Fitting a nanobody to an HxlR-family regulator

A tryptophan stood out on the helical surface of this target, an HxlR-family transcriptional regulator from Campylobacterales. Its broad ring shared the site with leucines, isoleucines and several charged side chains, giving a nanobody both oily and polar surfaces to meet.

The target sequence was: MIKFNNKEYSSSSEIFFDIFNDRLKLMIIWYLKNSTLRFKELFEYLQPITKKTLTIKLKELEQLNLIHRKAFADVPPKVEYSLTEYGNNLKPVIDEILIWSQTYAKTFGETISEDLK

The starting nanobody was: QVQLQESGGGLVQPGGSLRLSCSASGSNIRPLLMGWYRQALGKQRELVANITISGRTNYIDSVKGRFTISRDNAKNMVYLQMNSLKPEDTAVYFCNALVERLEEFLRAKEYWGQGTQVTVSS

Predicted complex (target, then binder):
């Protein structure tokens, strides 16, 4: 029995599925694994999404200590997001998702790609 | 642009050894998976071995115990040490990589080298 975020879990793996109960939070981590990004960039990458929804997901990830939010005293203000140490610990997991996905697609899918240039 | 360059092929007697090398070059690349395929005359290209960025390896059964794959992540290099070579290992060996470009989010692409000939004969 594990207590986390005011919930009780019978297995630690249940925490992962509870945090990432939809793909949006994992996709945000995915985009941030290689780069610090501004809100506008995440908004553009995650289309279709509303700014309200993106704001909520970013706040959830910040509260979970998976991302940092850094506001600069610029005119106009600039806000950047990056992974924390704990968010960075997901990078190898995401790498394995990409590898598994490519291997799976080579076996069962058909590659039709505009990227052959 | 990502390019893969092989080296180390050649002619060797049965029981001999060769070491293949492949470098991945390009701006801001991160090779997630690197490996080797081979194609014998009149045959389809087949996987020989690959290795993930974390060092996890996979080999086809016919080369297990004889071939060792390794990589140098700092140099984006992959190596195939081929020992106890047999005539049936004769083929063109192709470097293959699944490469993430850091500025192209969500896109890892597969790349191929030009191939290097390995010939095992008396």
């Amino acid at each position: 029995m594990i207590k986390f975020n005011n919930k009780e879990y019978s297995s630690s793996s249940e925490i992962f599925f509870d945090i990432f109960n939809d793909r949006l939070k994992l996709m945000i981590i995915w985009y941030l694994k290689n780069s610090t990004l501004r809100f506008k960039e995440l908004f553009e990458y995650l289309q279709p999404i509303t700014k309200k929804t993106l704001t909520i997901k970013l706040k959830e990830l910040e509260q979970l200590n998976l991302i940092h939010r850094k506001a600069f005293a610029d005119v106009p203000p600039k806000v950047e997001y990056s992974l924390t140490e704990y968010g960075n610990n997901l990078k190898p997991v995401i790498d394995e998702i990409l590898i598994w996905s490519q291997t799976y697609a080579k076996t069962f899918g058909e590659t039709i790609s505009e990227d052959l240039k | 642009q990502v390019q893969l360059q092989e080296s180390g092929g050649g002619l060797v007697q049965p029981g001999g050894s060769l070491r293949l090398s492949c470098s991945a070059s390009g701006s801001n690349i991160r090779p997630l998976l690197m490996g080797w395929y081979r194609q014998a005359l009149g045959k389809q290209r087949e996987l020989v071995a690959n290795i993930t960025i974390s060092g996890r390896t996979n080999y086809i059964d016919s080369v297990k115990g004889r071939f060792t794959i390794s990589r140098d992540n700092a140099k984006n290099m992959v190596y195939l040490q081929m020992n106890s070579l047999k005539p049936e290992d004769t083929a063109v060996y192709f470097c293959n990589a699944l490469v993430e470009r850091l500025e192209e989010f969500l896109r890892a692409k597969e790349y191929w080298g030009q191939g290097t000939q390995v010939t095992v004969s008396s």

All structures and outcomes described here were predicted by computer, and none was checked in an experiment. Residues are numbered sequentially along each chain, so the nanobody's numbers follow no antibody scheme. Each variant was made from the best design so far, called the reference, and compared with it.

At the start, the binder's CDR1 and CDR2 loops met one helix, with Arg30 and Arg56 forming salt bridges to target Asp95 and Glu96, and Leu32 and Thr52 resting on target Ile99. In CDR3, Leu102, Phe105 and Leu106 lay against target Asn34, Tyr31 and Trp30, respectively, while Glu100 and Glu110 paired with target Lys33 and Lys106. The binder's framework residue Tyr37 also hydrogen-bonded to Lys106.

The first variant changed arginine 30 to tryptophan and leucine 33 to lysine in CDR1, and predicted binding was weaker. The new tryptophan gave up the salt bridge to target Asp95 and only grazed Asn34. The lysine gained a hydrogen bond to target Gln102, as did binder Ser54 to target Glu96. These may have been too little to replace the charge pair, though the two swaps were not separated.

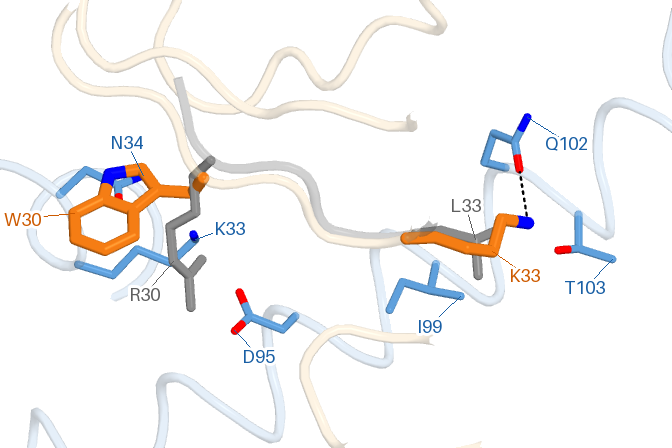
Arginine 30 to tryptophan and leucine 33 to lysine, with old side chains in gray, new ones in orange, and target residues including Asn34, Asp95 and Gln102 in blue. Dashes in these pictures mark polar contacts in a single prediction; the text counts only contacts that most of the models share.

Changing lysine 109 to tyrosine in CDR3 was predicted to be harmless but no improvement, so the reference stayed. Neither side chain held a steady contact with the target, and the loss of binder Leu102's contact with target Asn34 had no evident cost.

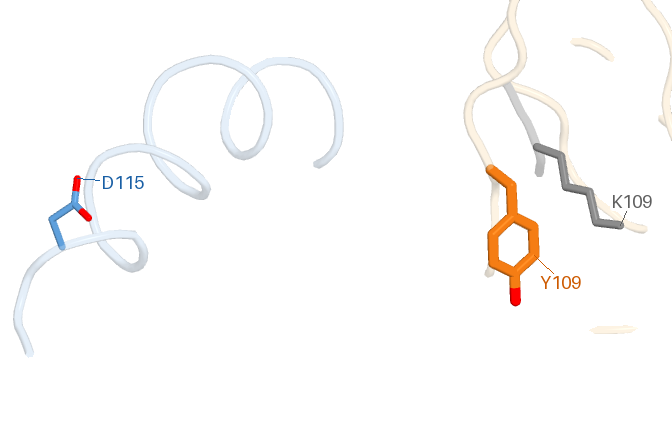
Lysine 109 to tyrosine, shown with target Asp115.

Changing lysine 109 to aspartate was predicted to be advantageous, and this variant became the reference. Aspartate made no lasting contact either, so direct contacts did not explain the gain. Reversing the charge may have improved longer-range electrostatics or the loop's shape in a way that neutral tyrosine did not.

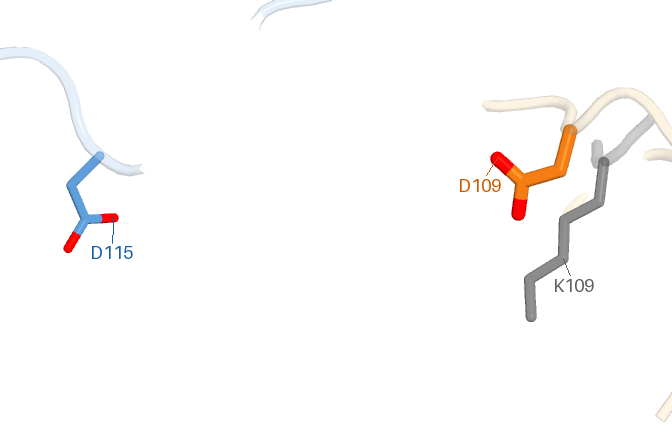
Lysine 109 to aspartate, shown with target Asp115.

A variant combining phenylalanine 105 to isoleucine with leucine 106 to phenylalanine scored below the reference. In the model of that reference, binder Phe105 now lay against target Arg23, Leu26, Met27 and Trp30, and Leu106 against target Ile97 and Leu98. After the swaps, Ile105 met only target Tyr31, while Phe106 sat on Met27 and Trp30. Both positions remained hydrophobic, which suggested that the placement of the ring mattered.

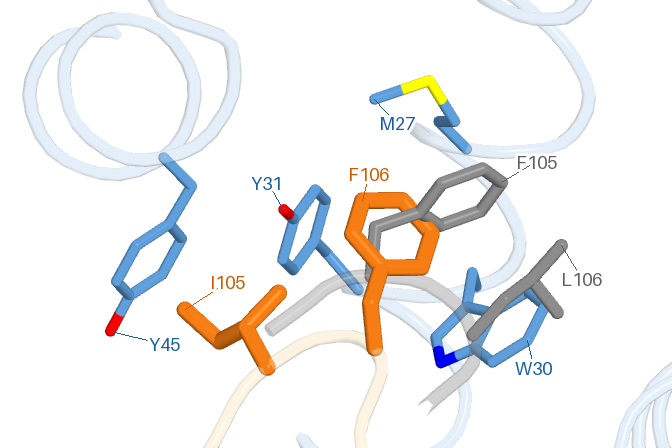
Phenylalanine 105 to isoleucine and leucine 106 to phenylalanine, with the old binder laid onto the new pose beside target Met27, Trp30 and Tyr31.

In CDR1, leucine 32 to tyrosine was predicted to destabilize the complex. Tyrosine touched the same target residues, Asp95, Leu98 and Ile99, and the backbone of binder Phe105 gained a hydrogen bond to target Tyr31. However, binder Tyr37 and Thr52 lost their contacts with target Lys106 and Ile99. The larger ring perhaps nudged the nanobody out of position.

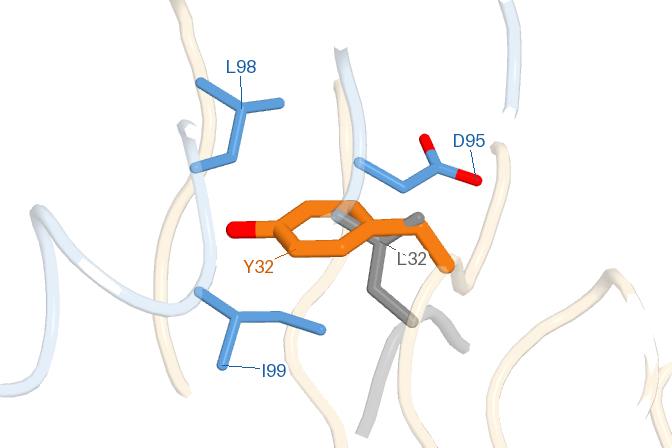
Leucine 32 to tyrosine beside target Asp95, Leu98 and Ile99.

With arginine 30 to tyrosine and leucine 33 to valine, predicted binding was much weaker. Valine kept leucine's contact with target Ile99. Tyrosine leaned on target Lys91 and Asp95 but offered the aspartate a neutral hydrogen bond in place of a salt bridge. The missing positive charge was again a plausible cause, although valine could have contributed.

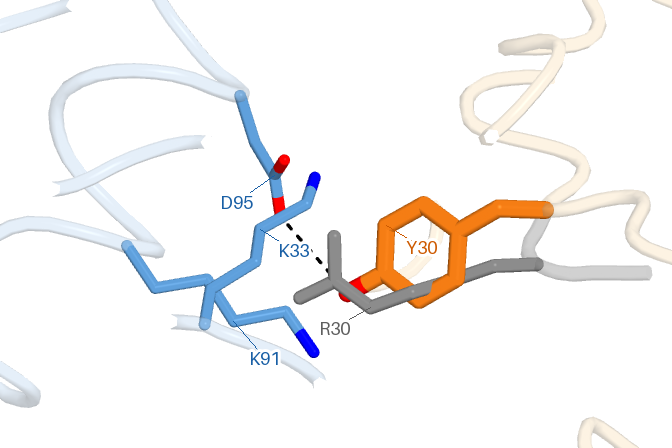
Arginine 30 to tyrosine, with target Lys33, Lys91 and Asp95.

Pairing leucine 32 to glycine with phenylalanine 105 to isoleucine was predicted to be severely damaging. The nanobody could not be placed reliably, so its new contacts were unknown. The swaps removed the side chain covering target Leu98 and Ile99 and the ring beside target Met27 and Trp30, probably weakening two hydrophobic anchors at once.

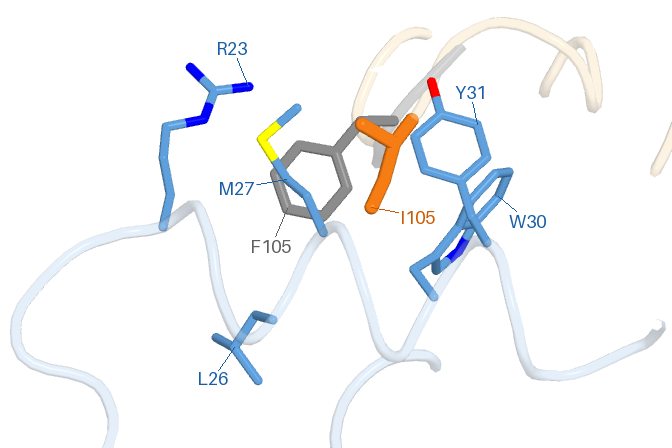
Phenylalanine 105 to isoleucine, with target Arg23, Leu26, Met27 and Trp30.

In CDR3, leucine 102 to tyrosine together with glutamate 104 to glutamine was predicted to stabilize the complex, and both swaps joined Asp109 in the reference. The old residues had only brushed target Trp30, whereas both new ones hydrogen-bonded to it through their backbones. Tyr102 also settled against target Asn34, and the Phe105 backbone bonded to target Tyr31, though binder Glu100 lost its hydrogen bond to Trp30. Because the new bonds used backbone atoms, the side chains probably helped by changing how the loop sat.

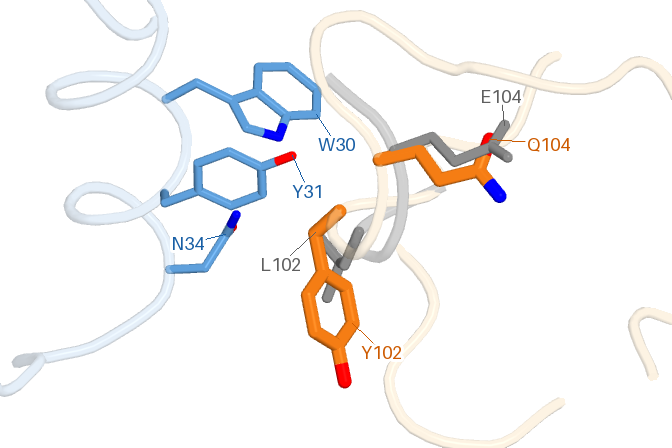
Leucine 102 to tyrosine and glutamate 104 to glutamine near target Trp30, Tyr31 and Asn34.

Reverting tyrosine 102 to leucine weakened predicted binding. Leucine still touched target Asn34, but the backbone bonds from binder positions 102 and 104 to target Trp30 disappeared, as did Phe105's contact with target Arg23. This isolated a contribution from the tyrosine, since Gln104 did not hold the arrangement without it.

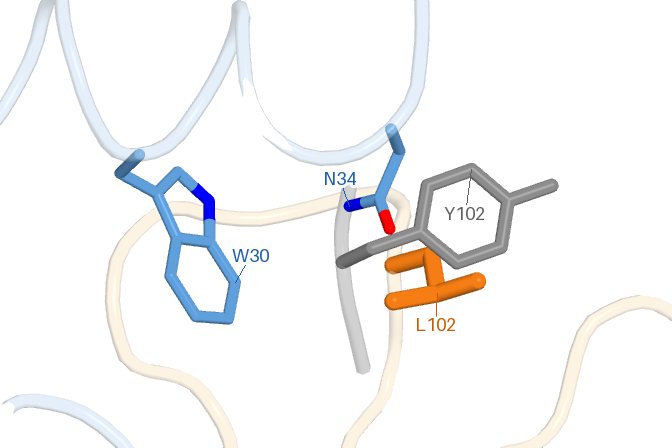
Tyrosine 102 to leucine beside target Trp30 and Asn34.

The variant carrying arginine 30 to glutamate and phenylalanine 105 to methionine scored far below the reference. Arginine had paired with target Asp95 while sitting near the like-charged Lys33, and glutamate reversed this, pairing with Lys33 while facing Asp95. Methionine touched target Met27, Trp30 and Tyr31 but missed Arg23 and Leu26. Despite some new contacts elsewhere, the loop's backbone bonds to Trp30 were lost. Either swap could have driven the decline.

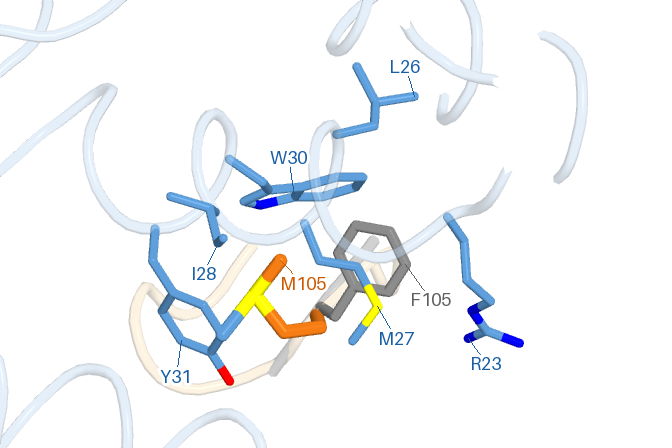
Phenylalanine 105 to methionine among target Arg23, Leu26, Met27, Trp30 and Tyr31.

Swapping glutamine 104 to phenylalanine and glutamate 110 to tryptophan was predicted to be harmful. Phe104 had no stable contact, and neither it nor Tyr102 bonded to target Trp30. Trp110 spread over target Gln102, Thr103 and Lys106 and hydrogen-bonded to the Gln102 backbone, but gave up the salt bridge to Lys106. The added packing apparently fell short of replacing the lost polar interactions.

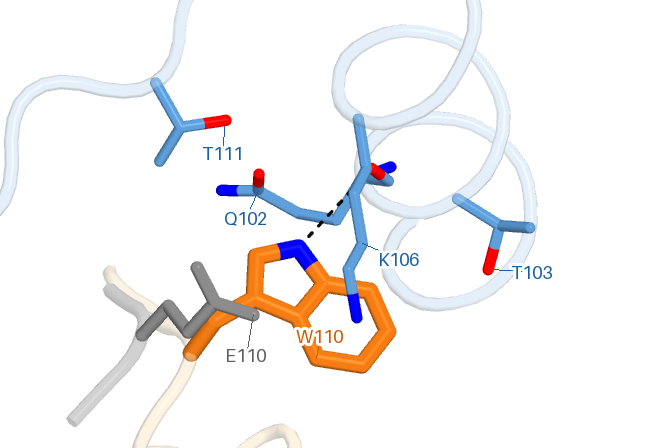
Glutamate 110 to tryptophan, with target Gln102, Thr103 and Lys106.

On its own, glutamate 110 to tyrosine made predicted binding much weaker. Tyrosine lay against target Gln102 and Lys106 and hydrogen-bonded to Thr103, yet the salt bridge and the loop's backbone bonds to target Trp30 were gone. Both aromatic replacements thus pointed to a preference for negative charge here, though the contacts did not explain why this variant lost more.

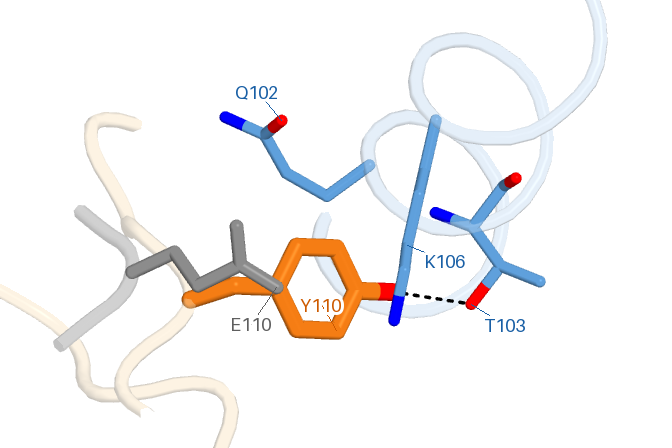
Glutamate 110 to tyrosine, with target Gln102, Thr103 and Lys106.

Leucine 106 to isoleucine was predicted to be damaging. In the reference, leucine spanned target Trp30 and Leu98. Isoleucine kept Trp30 but left Leu98 for Met27 and Tyr31, and the loop's backbone bonds to Trp30 were lost. Isoleucine branches closer to the backbone than leucine, which may have suited this part of the loop poorly.

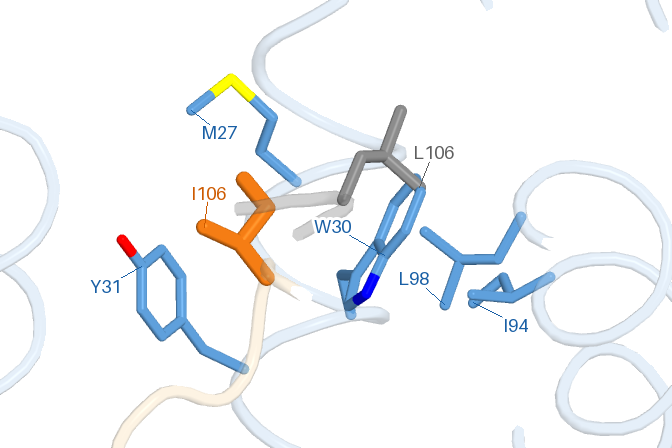
Leucine 106 to isoleucine among target Met27, Trp30, Tyr31 and Leu98.

Together, glutamate 103 to aspartate and leucine 106 to threonine scored below the reference. The shorter acid lost glutamate's faint contacts with target Tyr31 and Tyr45. Threonine, small and polar, no longer reached target Leu98 and merely skimmed Trp30, Tyr31 and Asn34. The backbone bonds to Trp30 vanished again. Threonine branches as isoleucine does, so it may have caused a similar problem.

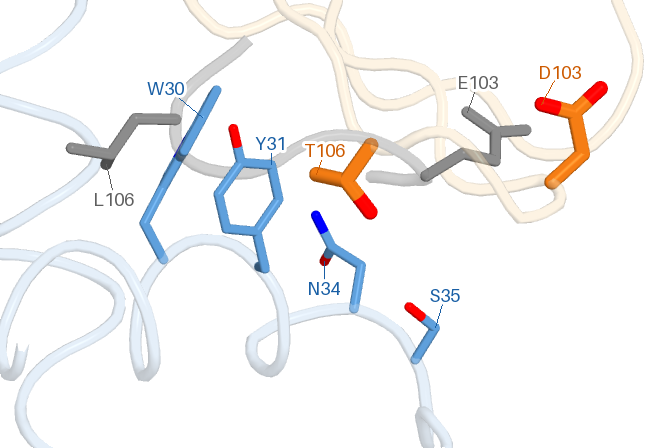
Leucine 106 to threonine and glutamate 103 to aspartate, with the old binder laid onto the new pose near target Trp30, Tyr31 and Asn34.

Glutamate 103 to phenylalanine was predicted to destabilize the complex. Like the acid, the ring hardly reached target Tyr31 and Tyr45. Meanwhile, binder Tyr102 lost its backbone bond to target Trp30, and Phe105 lost its links to target Arg23 and Tyr31. The extra bulk seemed to disturb its neighbors without finding a surface of its own.

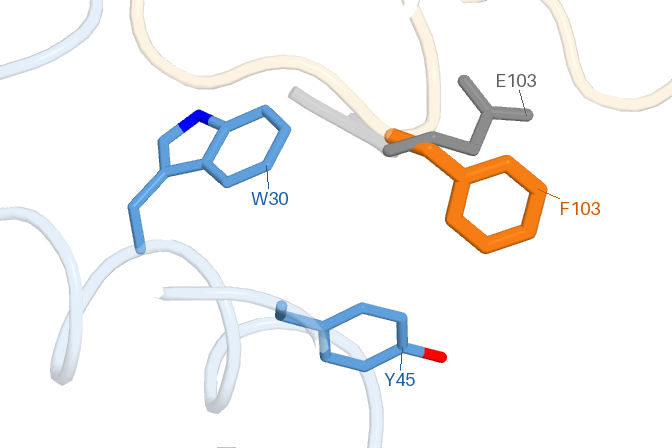
Glutamate 103 to phenylalanine, with target Trp30 and Tyr45.

Combining tyrosine 102 to serine with alanine 108 to arginine was predicted to be very harmful. Serine lost both the contact with target Asn34 and the backbone bond to Trp30. Arginine touched target Leu98 as alanine had, but binder Tyr37 lost its bond to target Lys106, and the binder's own Leu98 left target Ile99. Removing a ring and adding a long charged side chain may both have unsettled the fit.

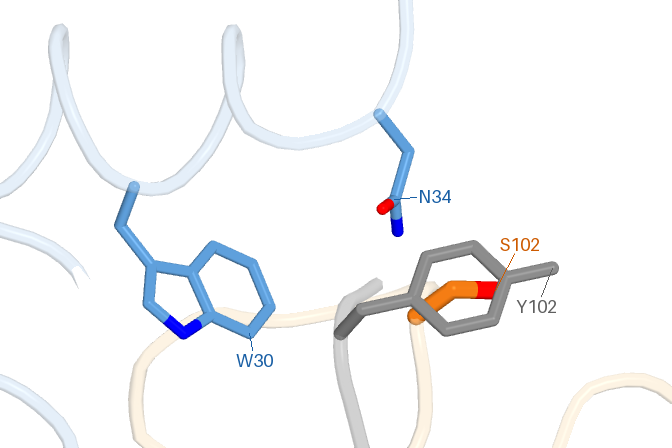
Tyrosine 102 to serine beside target Trp30 and Asn34.

With leucine 106 to methionine, predicted binding was stronger, and the swap was carried into the reference. Methionine kept the contacts with target Trp30 and Leu98 and extended to Ile94 and Ile97. Its longer, unbranched chain probably reached into this hydrophobic patch in a way that the branched and aromatic side chains could not.

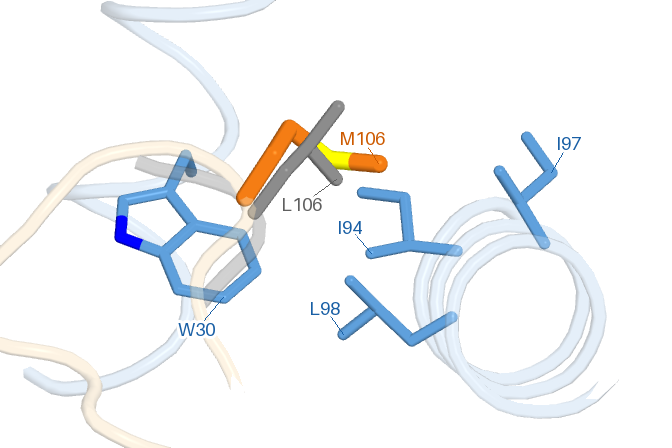
Leucine 106 to methionine among target Trp30, Ile94, Ile97 and Leu98.

Tyrosine 102 to valine scored below this new reference. Valine preserved the contact with target Asn34 but lost the backbone bond to Trp30, as leucine had. Touching Asn34 was apparently not enough without the loop placement that tyrosine supported.

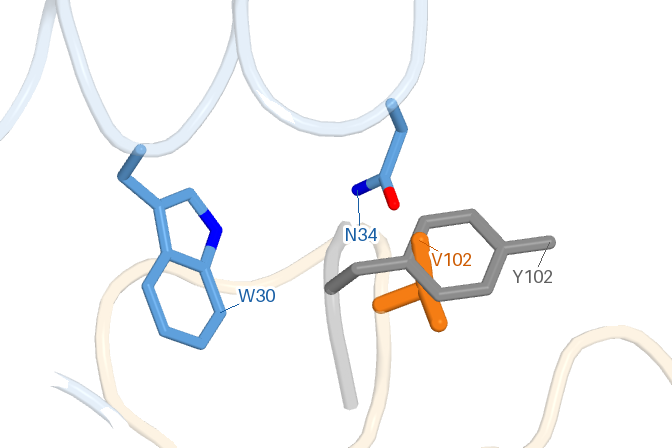
Tyrosine 102 to valine beside target Trp30 and Asn34.

The best design overall was: QVQLQESGGGLVQPGGSLRLSCSASGSNIRPLLMGWYRQALGKQRELVANITISGRTNYIDSVKGRFTISRDNAKNMVYLQMNSLKPEDTAVYFCNALVERYEQFMRADEYWGQGTQVTVSS

It carried leucine 102 to tyrosine, glutamate 104 to glutamine, leucine 106 to methionine and lysine 109 to aspartate, all in CDR3. Its predicted binding was much stronger than that of the starting nanobody, and its interface was modelled with confidence.

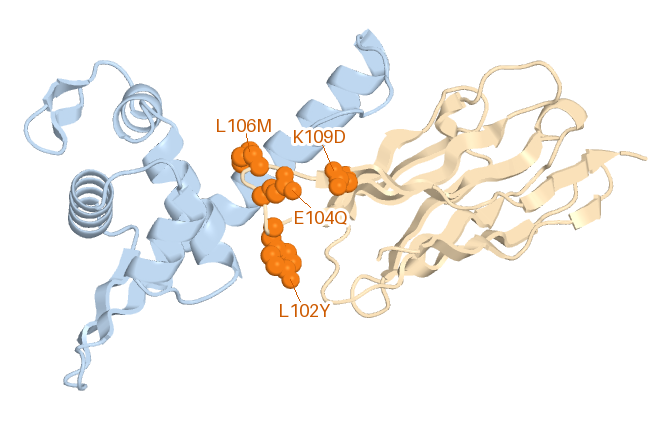
The whole final complex, with the target in pale blue, the binder in pale orange and the side chains that differ from the start as orange spheres.

The predictions favored a binder whose CDR3 fitted closely around target Trp30. That meant an aromatic Phe105 against target Arg23, Leu26 and Met27, a flexible hydrophobic Met106 reaching target Ile94, Ile97 and Leu98, and Tyr102 supporting the backbone hydrogen bonds to the tryptophan. Binder Gln104 shared in those bonds, although its own benefit was never isolated, and Asp109 was favored without any steady contact.

Around that core, the predictions favored keeping a medium-sized hydrophobic Leu32 on target Leu98 and Ile99, a negative Glu110 opposite target Lys106 and, judging only from paired swaps, a positive Arg30 opposite target Asp95. They argued against trading those salt bridges for rings, putting aromatic bulk at binder positions 32 or 103, shrinking position 102, or branching next to the backbone at position 106.